# Designing a minibinder for aminoglycoside 2'-N-acetyltransferase I

Our target is aminoglycoside 2'-N-acetyltransferase I from Streptoalloteichus.

Target sequence: MRTVRDEELTTAELAELRAFLDAAYDYEFGDEDWRHALGGWHVLGSVDGALVAHAAVIPRTLHSGSRAWRTGYVEAVGVRPDQRGHGHGRTVMLAAADHLRTTYELGALSAGPQNWAFYERLGWLRWTGPTFVEVNGERRRTTEDDGEVFVLPTPATGEFDQTAPLVCEWRSGDAW

Starting binder: MAFTAGYPLGGNYRKRAERAIASLERRIAESGDPEVREKLERLLARKRERLAAELEFAEEVKRR

A model of the two together, with the target as the first chain:
């Protein structure tokens, strides 16, 4: 596993990564998904020089009550289709979690129900409170994301209440 | 299921699948080539079937 900053990847490596993610997401990975995976760190898994797994960790700020966390938001988690069943997803997420624990006040990600058990086994906690996105200083409900946001505490998280409101800042595409 | 076995571990599958379906619907509506349209319609049918199966599985997980 290599953990590198976005700026350390060449144009050719970024093109390879985009092609990898397209295949890993069965060609349902869009340009906004790609933009969300840029601007932070990448955890890259390779076998024989070929990419087999990826996770991006992107800086975001999440709020709950008066608490604001400098958050590592995990995006674009994928495993090459012909390499599934070999533990690469677990390995890449363990490396991402190590980066989160040393760099951020909180880890977070969004995951649908087919992947909840995977993240729960890795120690991620499902947020049960209402979710929001902040747009121009106003909170808007993201009811479609309720119950699908997971958090990972770090040494710097402090106390939190998973039933309280959780707020992200607006971005184009999926808020969470 | 094929999607869950080969599916990436991040994001919300439902949202991506719904966007992919909407994109295919637009491409079908804009296609003037019958061979292209038929290929897109077959792909759309497969994606709808997979989404329905994933939604059924998701409901089962929530009931646990």
């Amino acid at each position: 596993m290599r953990t590198v900053r976005d700026e350390e990847l060449t144009t050719a490596e970024l093109a390879e990564l985009r092609a990898f993610l397209d295949a890993a997401y069965d060609y349902e990975f869009g340009d906004e998904d790609w933009r969300h995976a840029l601007g932070g760190w990448h955890v890259l898994g390779s076998v024989d020089g070929a990419l087999v797994a990826h996770a991006a960790v992107i800086p975001r700020t999440l709020h709950s009550g008066s608490r604001a966390w400098r958050t590592g938001y995990v995006e674009a988690v994928g495993v090459r289709p012909d390499q599934r069943g070999h533990g690469h997803g677990r390995t890449v997420m363990l490396a991402a979690a190590d980066h989160l624990r040393t760099t951020y006040e909180l880890g977070a990600l969004s995951a649908g129900p087919q992947n909840w058990a995977f993240y729960e086994r890795l120690g991620w906690l499902r947020w049960t409170g209402p979710t929001f996105v902040e747009v121009n200083g106003e909170r808007r409900r993201t009811t479609e994301d309720d119950g699908e946001v997971f958090v990972l505490p770090t040494p710097a998280t402090g106390e939190f209440d998973q039933t309280a409101p959780l707020v992200c800042e607006w971005r184009s595409g999926d808020a969470w | 299921m094929a999607f869950t076995a080969g599916y990436p571990l991040g994001g919300n599958y439902r949202k991506r699948a719904e966007r992919a379906i909407a994109s295919l619907e637009r491409r079908i509506a804009e296609s003037g080539d019958p061979e292209v349209r038929e290929k897109l319609e077959r792909l759309l049918a497969r994606k709808r079937e997979r989404l329905a199966a994933e939604l059924e599985f998701a409901e089962e997980v929530k009931r646990r």

Every structure and outcome here is computed, and none comes from an assay.

## The binder's loop and nearby helices

We begin with G10N. The binder's Gly10 sits in a loop, hydrogen bonding backbone to backbone with the target's Val77. The predicted verdict is a gain, and this becomes the current lead. The pose shifts, and Asn10 hydrogen bonds to the target's Tyr25 and the backbone of Val74, Ala76, Val77 and Ser110. An amide both donates and accepts hydrogen bonds, which probably suits this polar site.

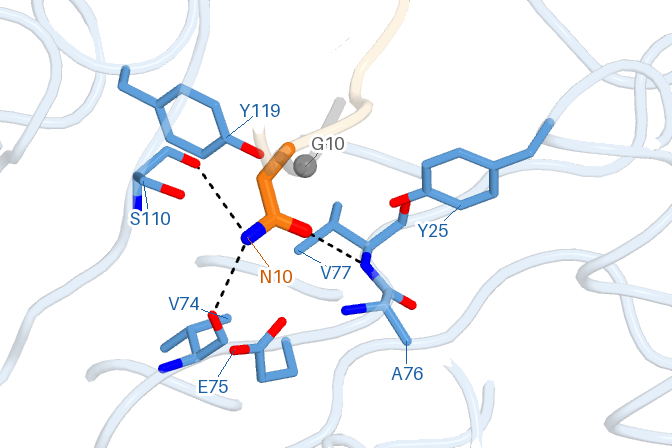
G10N, with the old residue gray, the new one orange, and target residues including Tyr25, Val74, Ala76 and Val77 blue. Dashes in these pictures mark polar contacts in a single prediction; the text follows the consensus of the predictions, so the two can differ.

Next is E54Y, in the second helix, where glutamate hydrogen bonds to the target's Gln114. The complex is likely no tighter or looser than with the current lead. Tyrosine keeps a hydrogen bond and adds packing, but the binder's Arg50 loses its salt bridge to the target's Asp26, perhaps offsetting that.

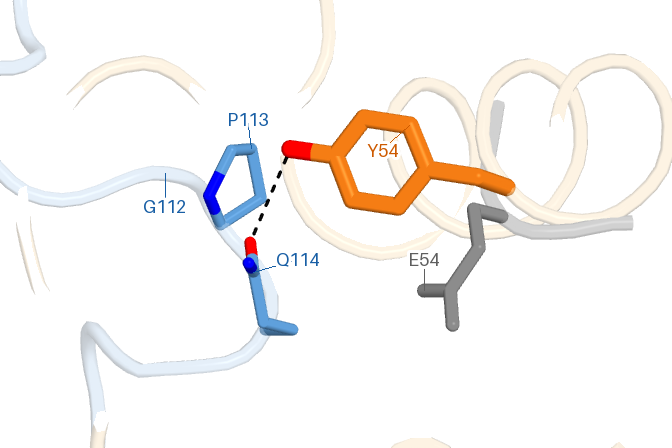
E54Y beside the target's Pro113 and Gln114.

A17V enlarges a first-helix alanine that only grazes the target's Glu28. This form is predicted to perform worse than the current lead. Valine makes no closer contact, and some loop hydrogen bonds disappear. Its poorer fit to helices may contribute.

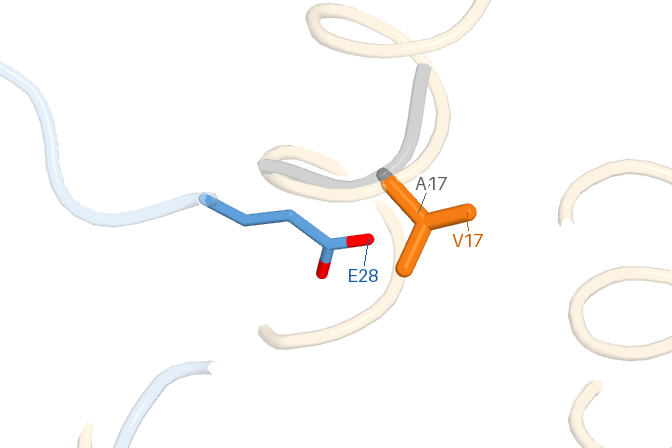
A17V near the target's Glu28.

G6P replaces a loop glycine whose backbone hydrogen bonds to that of the target's Gln114. The variant is expected to engage about as strongly as the current lead. Proline rests against Gln114 instead, apparently an even trade.

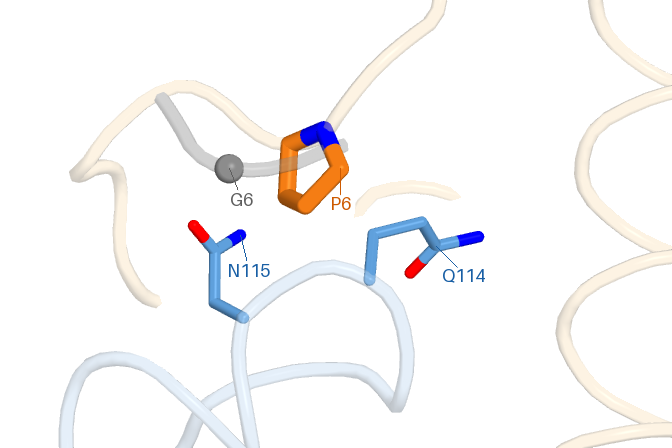
G6P with the target's Gln114 and Asn115.

Now consider N12L, where the loop's asparagine brushes the target's Ser110, Glu144, Asp145 and Glu148. Predicted binding worsens. Leucine presses against Asp145 and Glu148, and these charged groups probably make poor neighbors for a hydrocarbon.

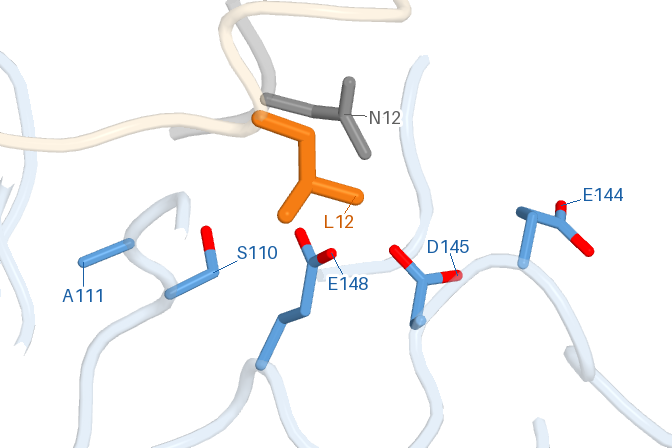
N12L among the target's Ser110, Glu144, Asp145 and Glu148.

Our next candidate combines G6P and E54Y with Y7A and V61T. Gly6 and Glu54 hydrogen bond to the target's Gln114, Tyr7 lies against its Arg84, and Val61 against its Pro113 and Trp116. With these included, the binder should outbind the current lead, so we keep all four. Ala7 retains a backbone hydrogen bond to the target's Asn115, Thr61 preserves valine's contacts, and the binder's Phe3 joins Tyr54 against Gln114. G6P and E54Y were each neutral alone, but we cannot assign the gain to any one mutation.

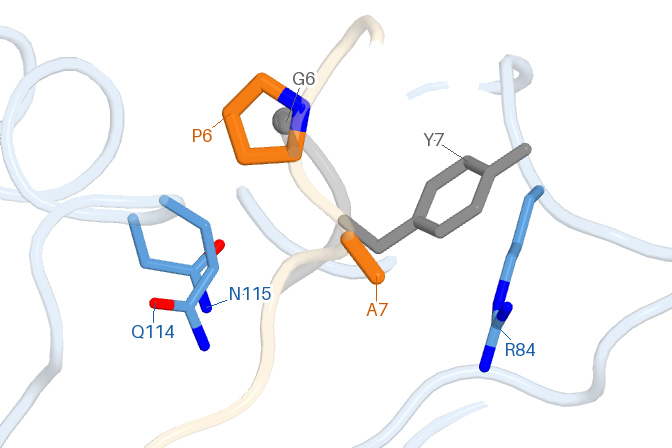
Y7A and G6P with the target's Arg84, Gln114 and Asn115.

## The first helix and the loop before it

Take F3D, R16A, A20G and Y54L together. Phe3 and Tyr54 touch the target's Gln114, Arg16 lies against its Tyr25 and Glu28, and Ala20 also meets Glu28. The predicted verdict is a large loss. No reliable pose emerges, so we cannot trace new contacts or single out a cause.

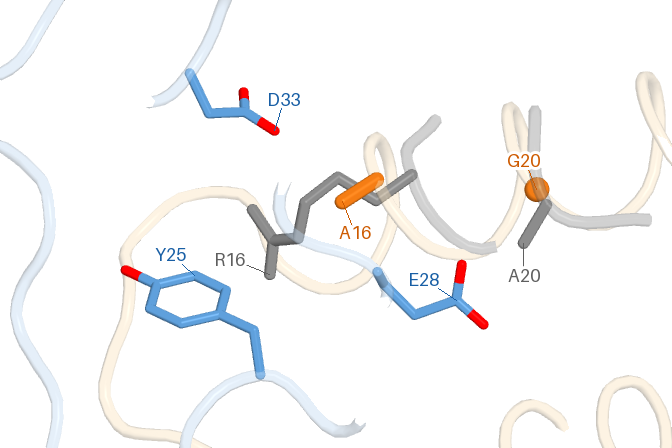
R16A and A20G with the target's Tyr25, Glu28 and Asp33.

Then come A7Y, P8A, N10S and K62R. Ala7's backbone bonds to the target's Asn115, Pro8 touches its Val79, Gly89 and Phe118, Asn10 holds its polar site, and Lys62 meets its Trp116 and Glu148. This complex is likely about as tight as the current lead's, which stays. Tyr7 reaches the target's Ala24, Pro81 and Arg84, while Ala8 bonds to Ala24's backbone. Ser10 keeps much of asparagine's network, and Arg62 preserves lysine's contacts. Gains and losses may cancel.

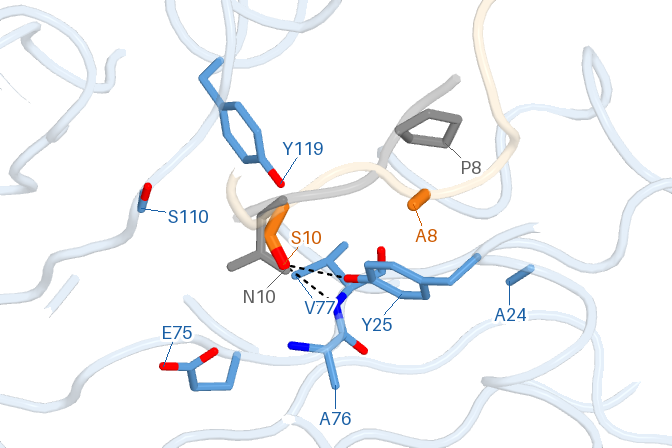
N10S and P8A with the target's Ala24, Tyr25, Ala76 and Val77.

Another candidate carries K15H, R19A, Y54N and R64G. Lys15 forms salt bridges with the target's Glu144 and Asp145, and Arg19 with its Asp174. Tyr54 contacts the target's Gln114, and Arg64 sits near its like-charged Arg126. This form is predicted to perform far worse than the current lead, and its pose is uncertain. Removing positive charges from beside acidic residues is a plausible cause, though not an isolated one.

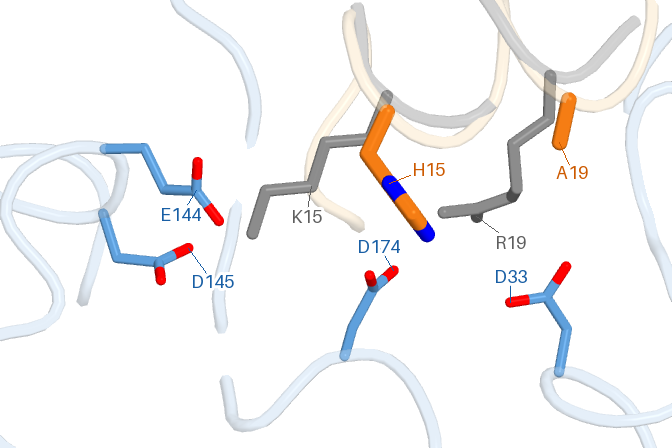
K15H and R19A with the target's Glu144, Asp145 and Asp174.

R16M changes only the arginine lying against the target's Tyr25 and Glu28. The variant is expected to engage less strongly than the current lead. Methionine keeps Tyr25 and reaches the target's Phe29, but leaves Glu28. Length without positive charge seems insufficient.

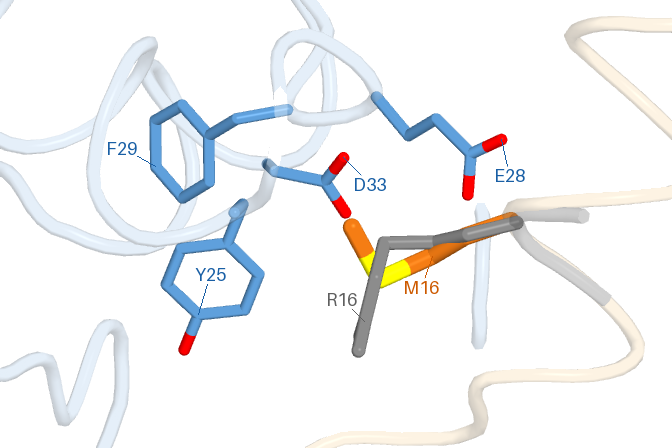
R16M with the target's Tyr25, Glu28, Phe29 and Asp33.

Now we combine L9F, K15T, R16H and A58E. Leu9 touches the target's Tyr25 and bonds through its backbone to Asn115 and Tyr119. Lys15 pairs with the target's Glu144 and Asp145, Arg16 lies on its Tyr25 and Glu28, and Ala58 on its Pro113. Predicted binding worsens sharply. Phe9 keeps only the Asn115 bond, Thr15 loses the salt bridges, His16 bonds to Glu28's backbone, and Glu58 approaches the target's Glu148. Lost attraction and new repulsion may both contribute.

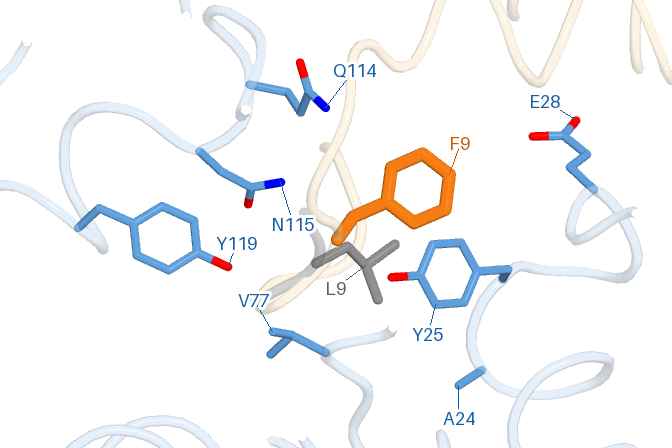
L9F with target residues including Tyr25, Asn115 and Tyr119.

R16G removes the side chain that rests on the target's Tyr25 and Glu28. With it, the binder should fall far short of the current lead. Glycine scarcely reaches Glu28, offers no charge and may also loosen the helix.

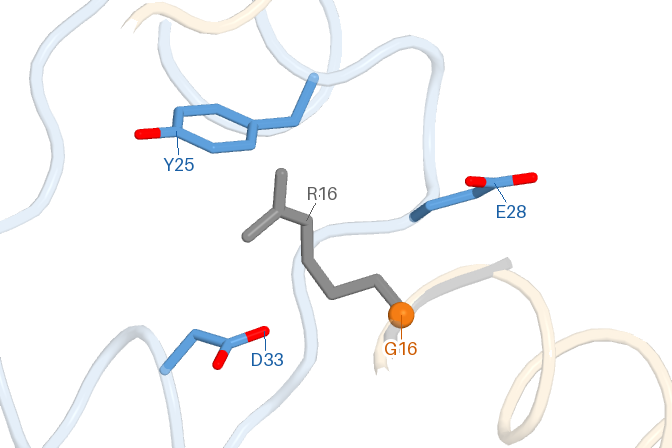
R16G with the target's Tyr25, Glu28 and Asp33.

R16Y puts a ring in place of that same arginine. The predicted verdict is a large loss. Tyrosine still touches the target's Tyr25 and Glu28, but the loop's contacts rearrange and the binder's Lys15 loses its salt bridge to the target's Glu144. Bulk apparently cannot replace a flexible, positive side chain.

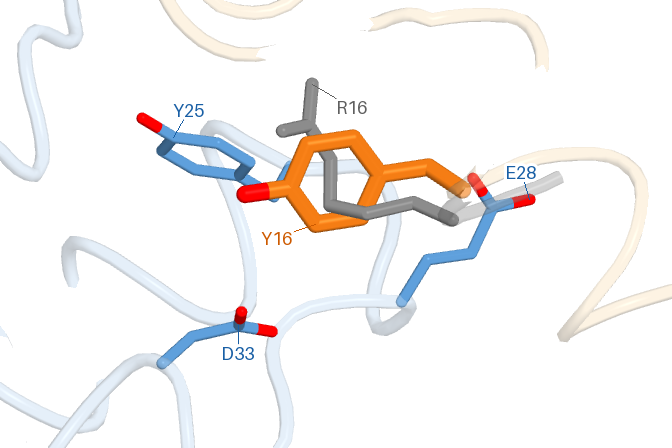
R16Y with the target's Tyr25, Glu28 and Asp33.

## Around the target's Tyr25

N10M replaces the asparagine bonded to the target's Tyr25 and the backbone of Val74, Ala76 and Val77. The complex is likely looser than with the current lead. Methionine merely leans on Tyr25, and the binder's Gly11 loses its bond to the target's Ser110. This site seems to need a small polar group, as asparagine and serine provide.

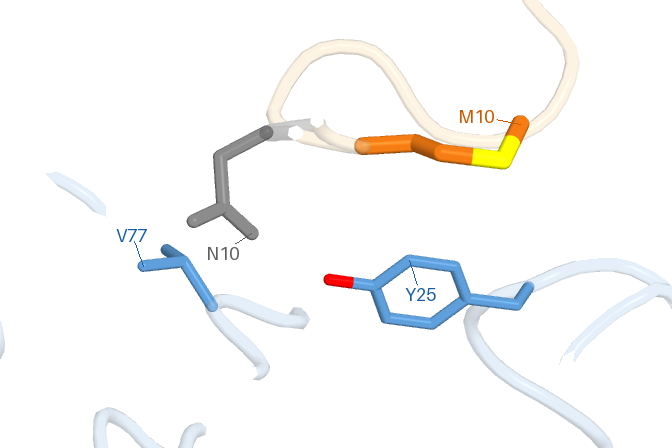
N10M with the target's Tyr25 and Val77, the old binder laid onto the new pose.

Next we try P6R, L9I, A17V and R19P. Pro6 grazes the target's Gln114 and Asn115, Leu9 contacts its Tyr25, Asn115 and Tyr119, Ala17 brushes its Glu28, and Arg19 pairs with its Asp174. This form is predicted to perform worse than the current lead. Arg6 pairs with the target's Asp26 but sits near its positive Arg84. Ile9 loses the Asn115 bond, and Val17 now presses on Glu28. Pro19 makes no lasting contact and may distort the helix, though the mutations cannot be separated.

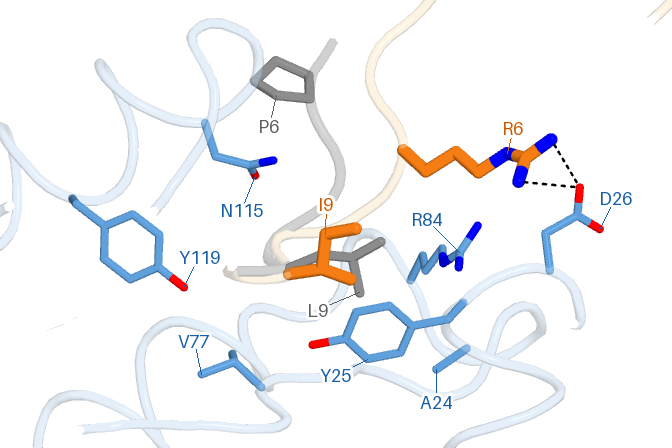
L9I and P6R with target residues including Tyr25, Asp26, Arg84 and Tyr119.

P8G replaces the loop proline that touches the target's Val79, Gly89 and Phe118. The variant is expected to engage far more strongly, and it becomes the current lead. Gly8 bonds to the backbone of the target's Ala24. The binder's Ala5 and Pro6 gain backbone bonds to the target's Arg84, and Pro6 settles on Tyr25, while Tyr54 lets go of Gln114. Ala8 also bonded to Ala24 in a neutral combination, so glycine's freedom to reshape the loop may matter more than that bond alone.

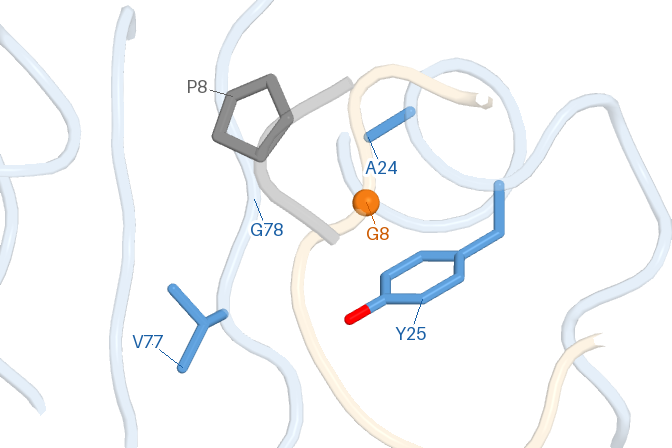
P8G with the target's Ala24, Tyr25, Val77 and Gly78, the old binder laid onto the new pose.

Now consider R16H alone. In the current lead, Arg16 lies on the target's Tyr25 and Glu28 and also forms a salt bridge with its Asp33. Predicted binding worsens. Histidine hydrogen bonds to the target's Asp33 and Asp174 but gives up the packing, and being mostly uncharged, it probably attracts them less.

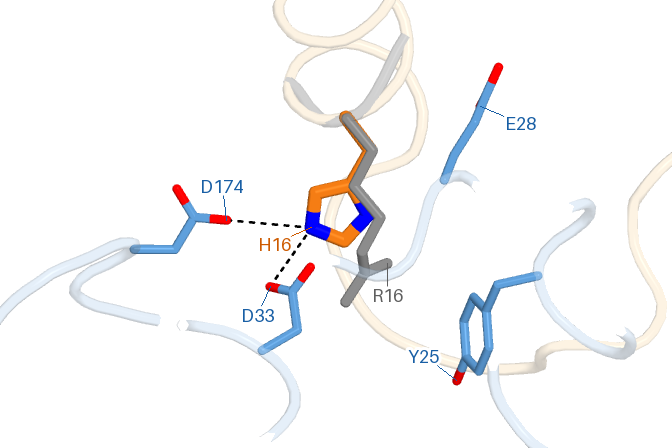
R16H with the target's Tyr25, Glu28, Asp33 and Asp174.

R16E reverses the charge of the arginine paired with the target's Asp33. With it, the binder should underperform the current lead. Glutamate loses the packing and sits near Asp33, which presumably repels it.

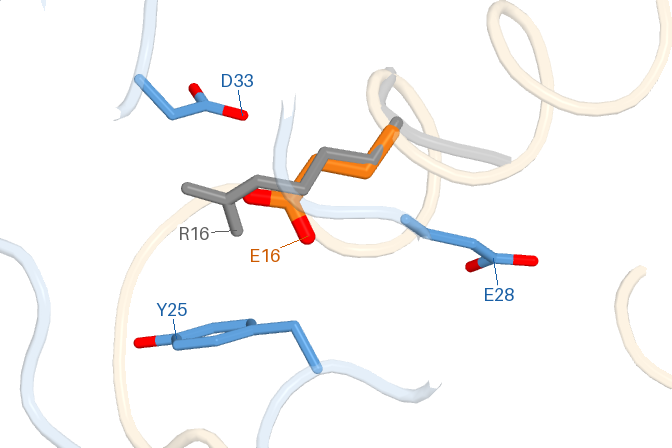
R16E with the target's Tyr25, Glu28 and Asp33.

## What this target wants

The best design carries G6P, Y7A, P8G, G10N, E54Y and V61T. It is predicted to bind far better than the start, with a confidently modelled interface.

Final binder: MAFTAPAGLNGNYRKRAERAIASLERRIAESGDPEVREKLERLLARKRERLAAYLEFAEETKRR

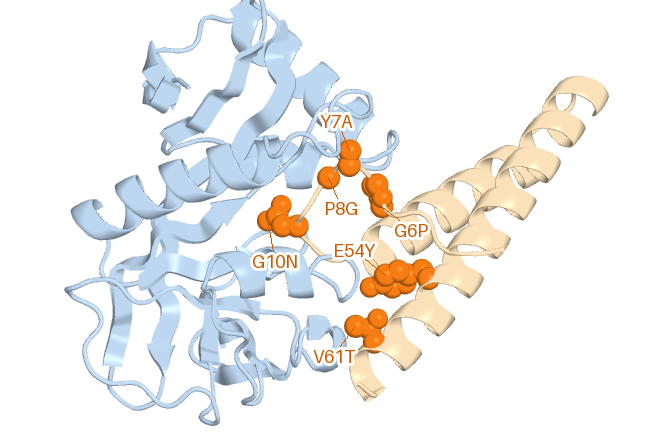
The final complex, with the target pale blue, the binder pale orange and the changed side chains as orange spheres.

The predictions favor a binder loop, from position 5 to 11, that hydrogen bonds extensively through its backbone. They favor glycine at 8 and a small polar side chain at 10, with asparagine the best supported. In the final model, Leu9 lies against the target's Val77 and Phe118.

On the first helix, they favor arginine at 16, where every replacement lowers predicted binding. Lys15 and Arg19 also pair with target acids, although their replacements appear only in combinations. On the second helix, the model has Lys47 and Arg50 pairing with the target's Glu28 and Asp26, while Phe57, Ala58, Thr61 and Lys62 cover the patch formed by its Pro113, Gln114 and Trp116.

The predictions argue against methionine at 10, leucine at 12, valine at 17, and stripping positive charge from the helix that faces the target's acidic surface.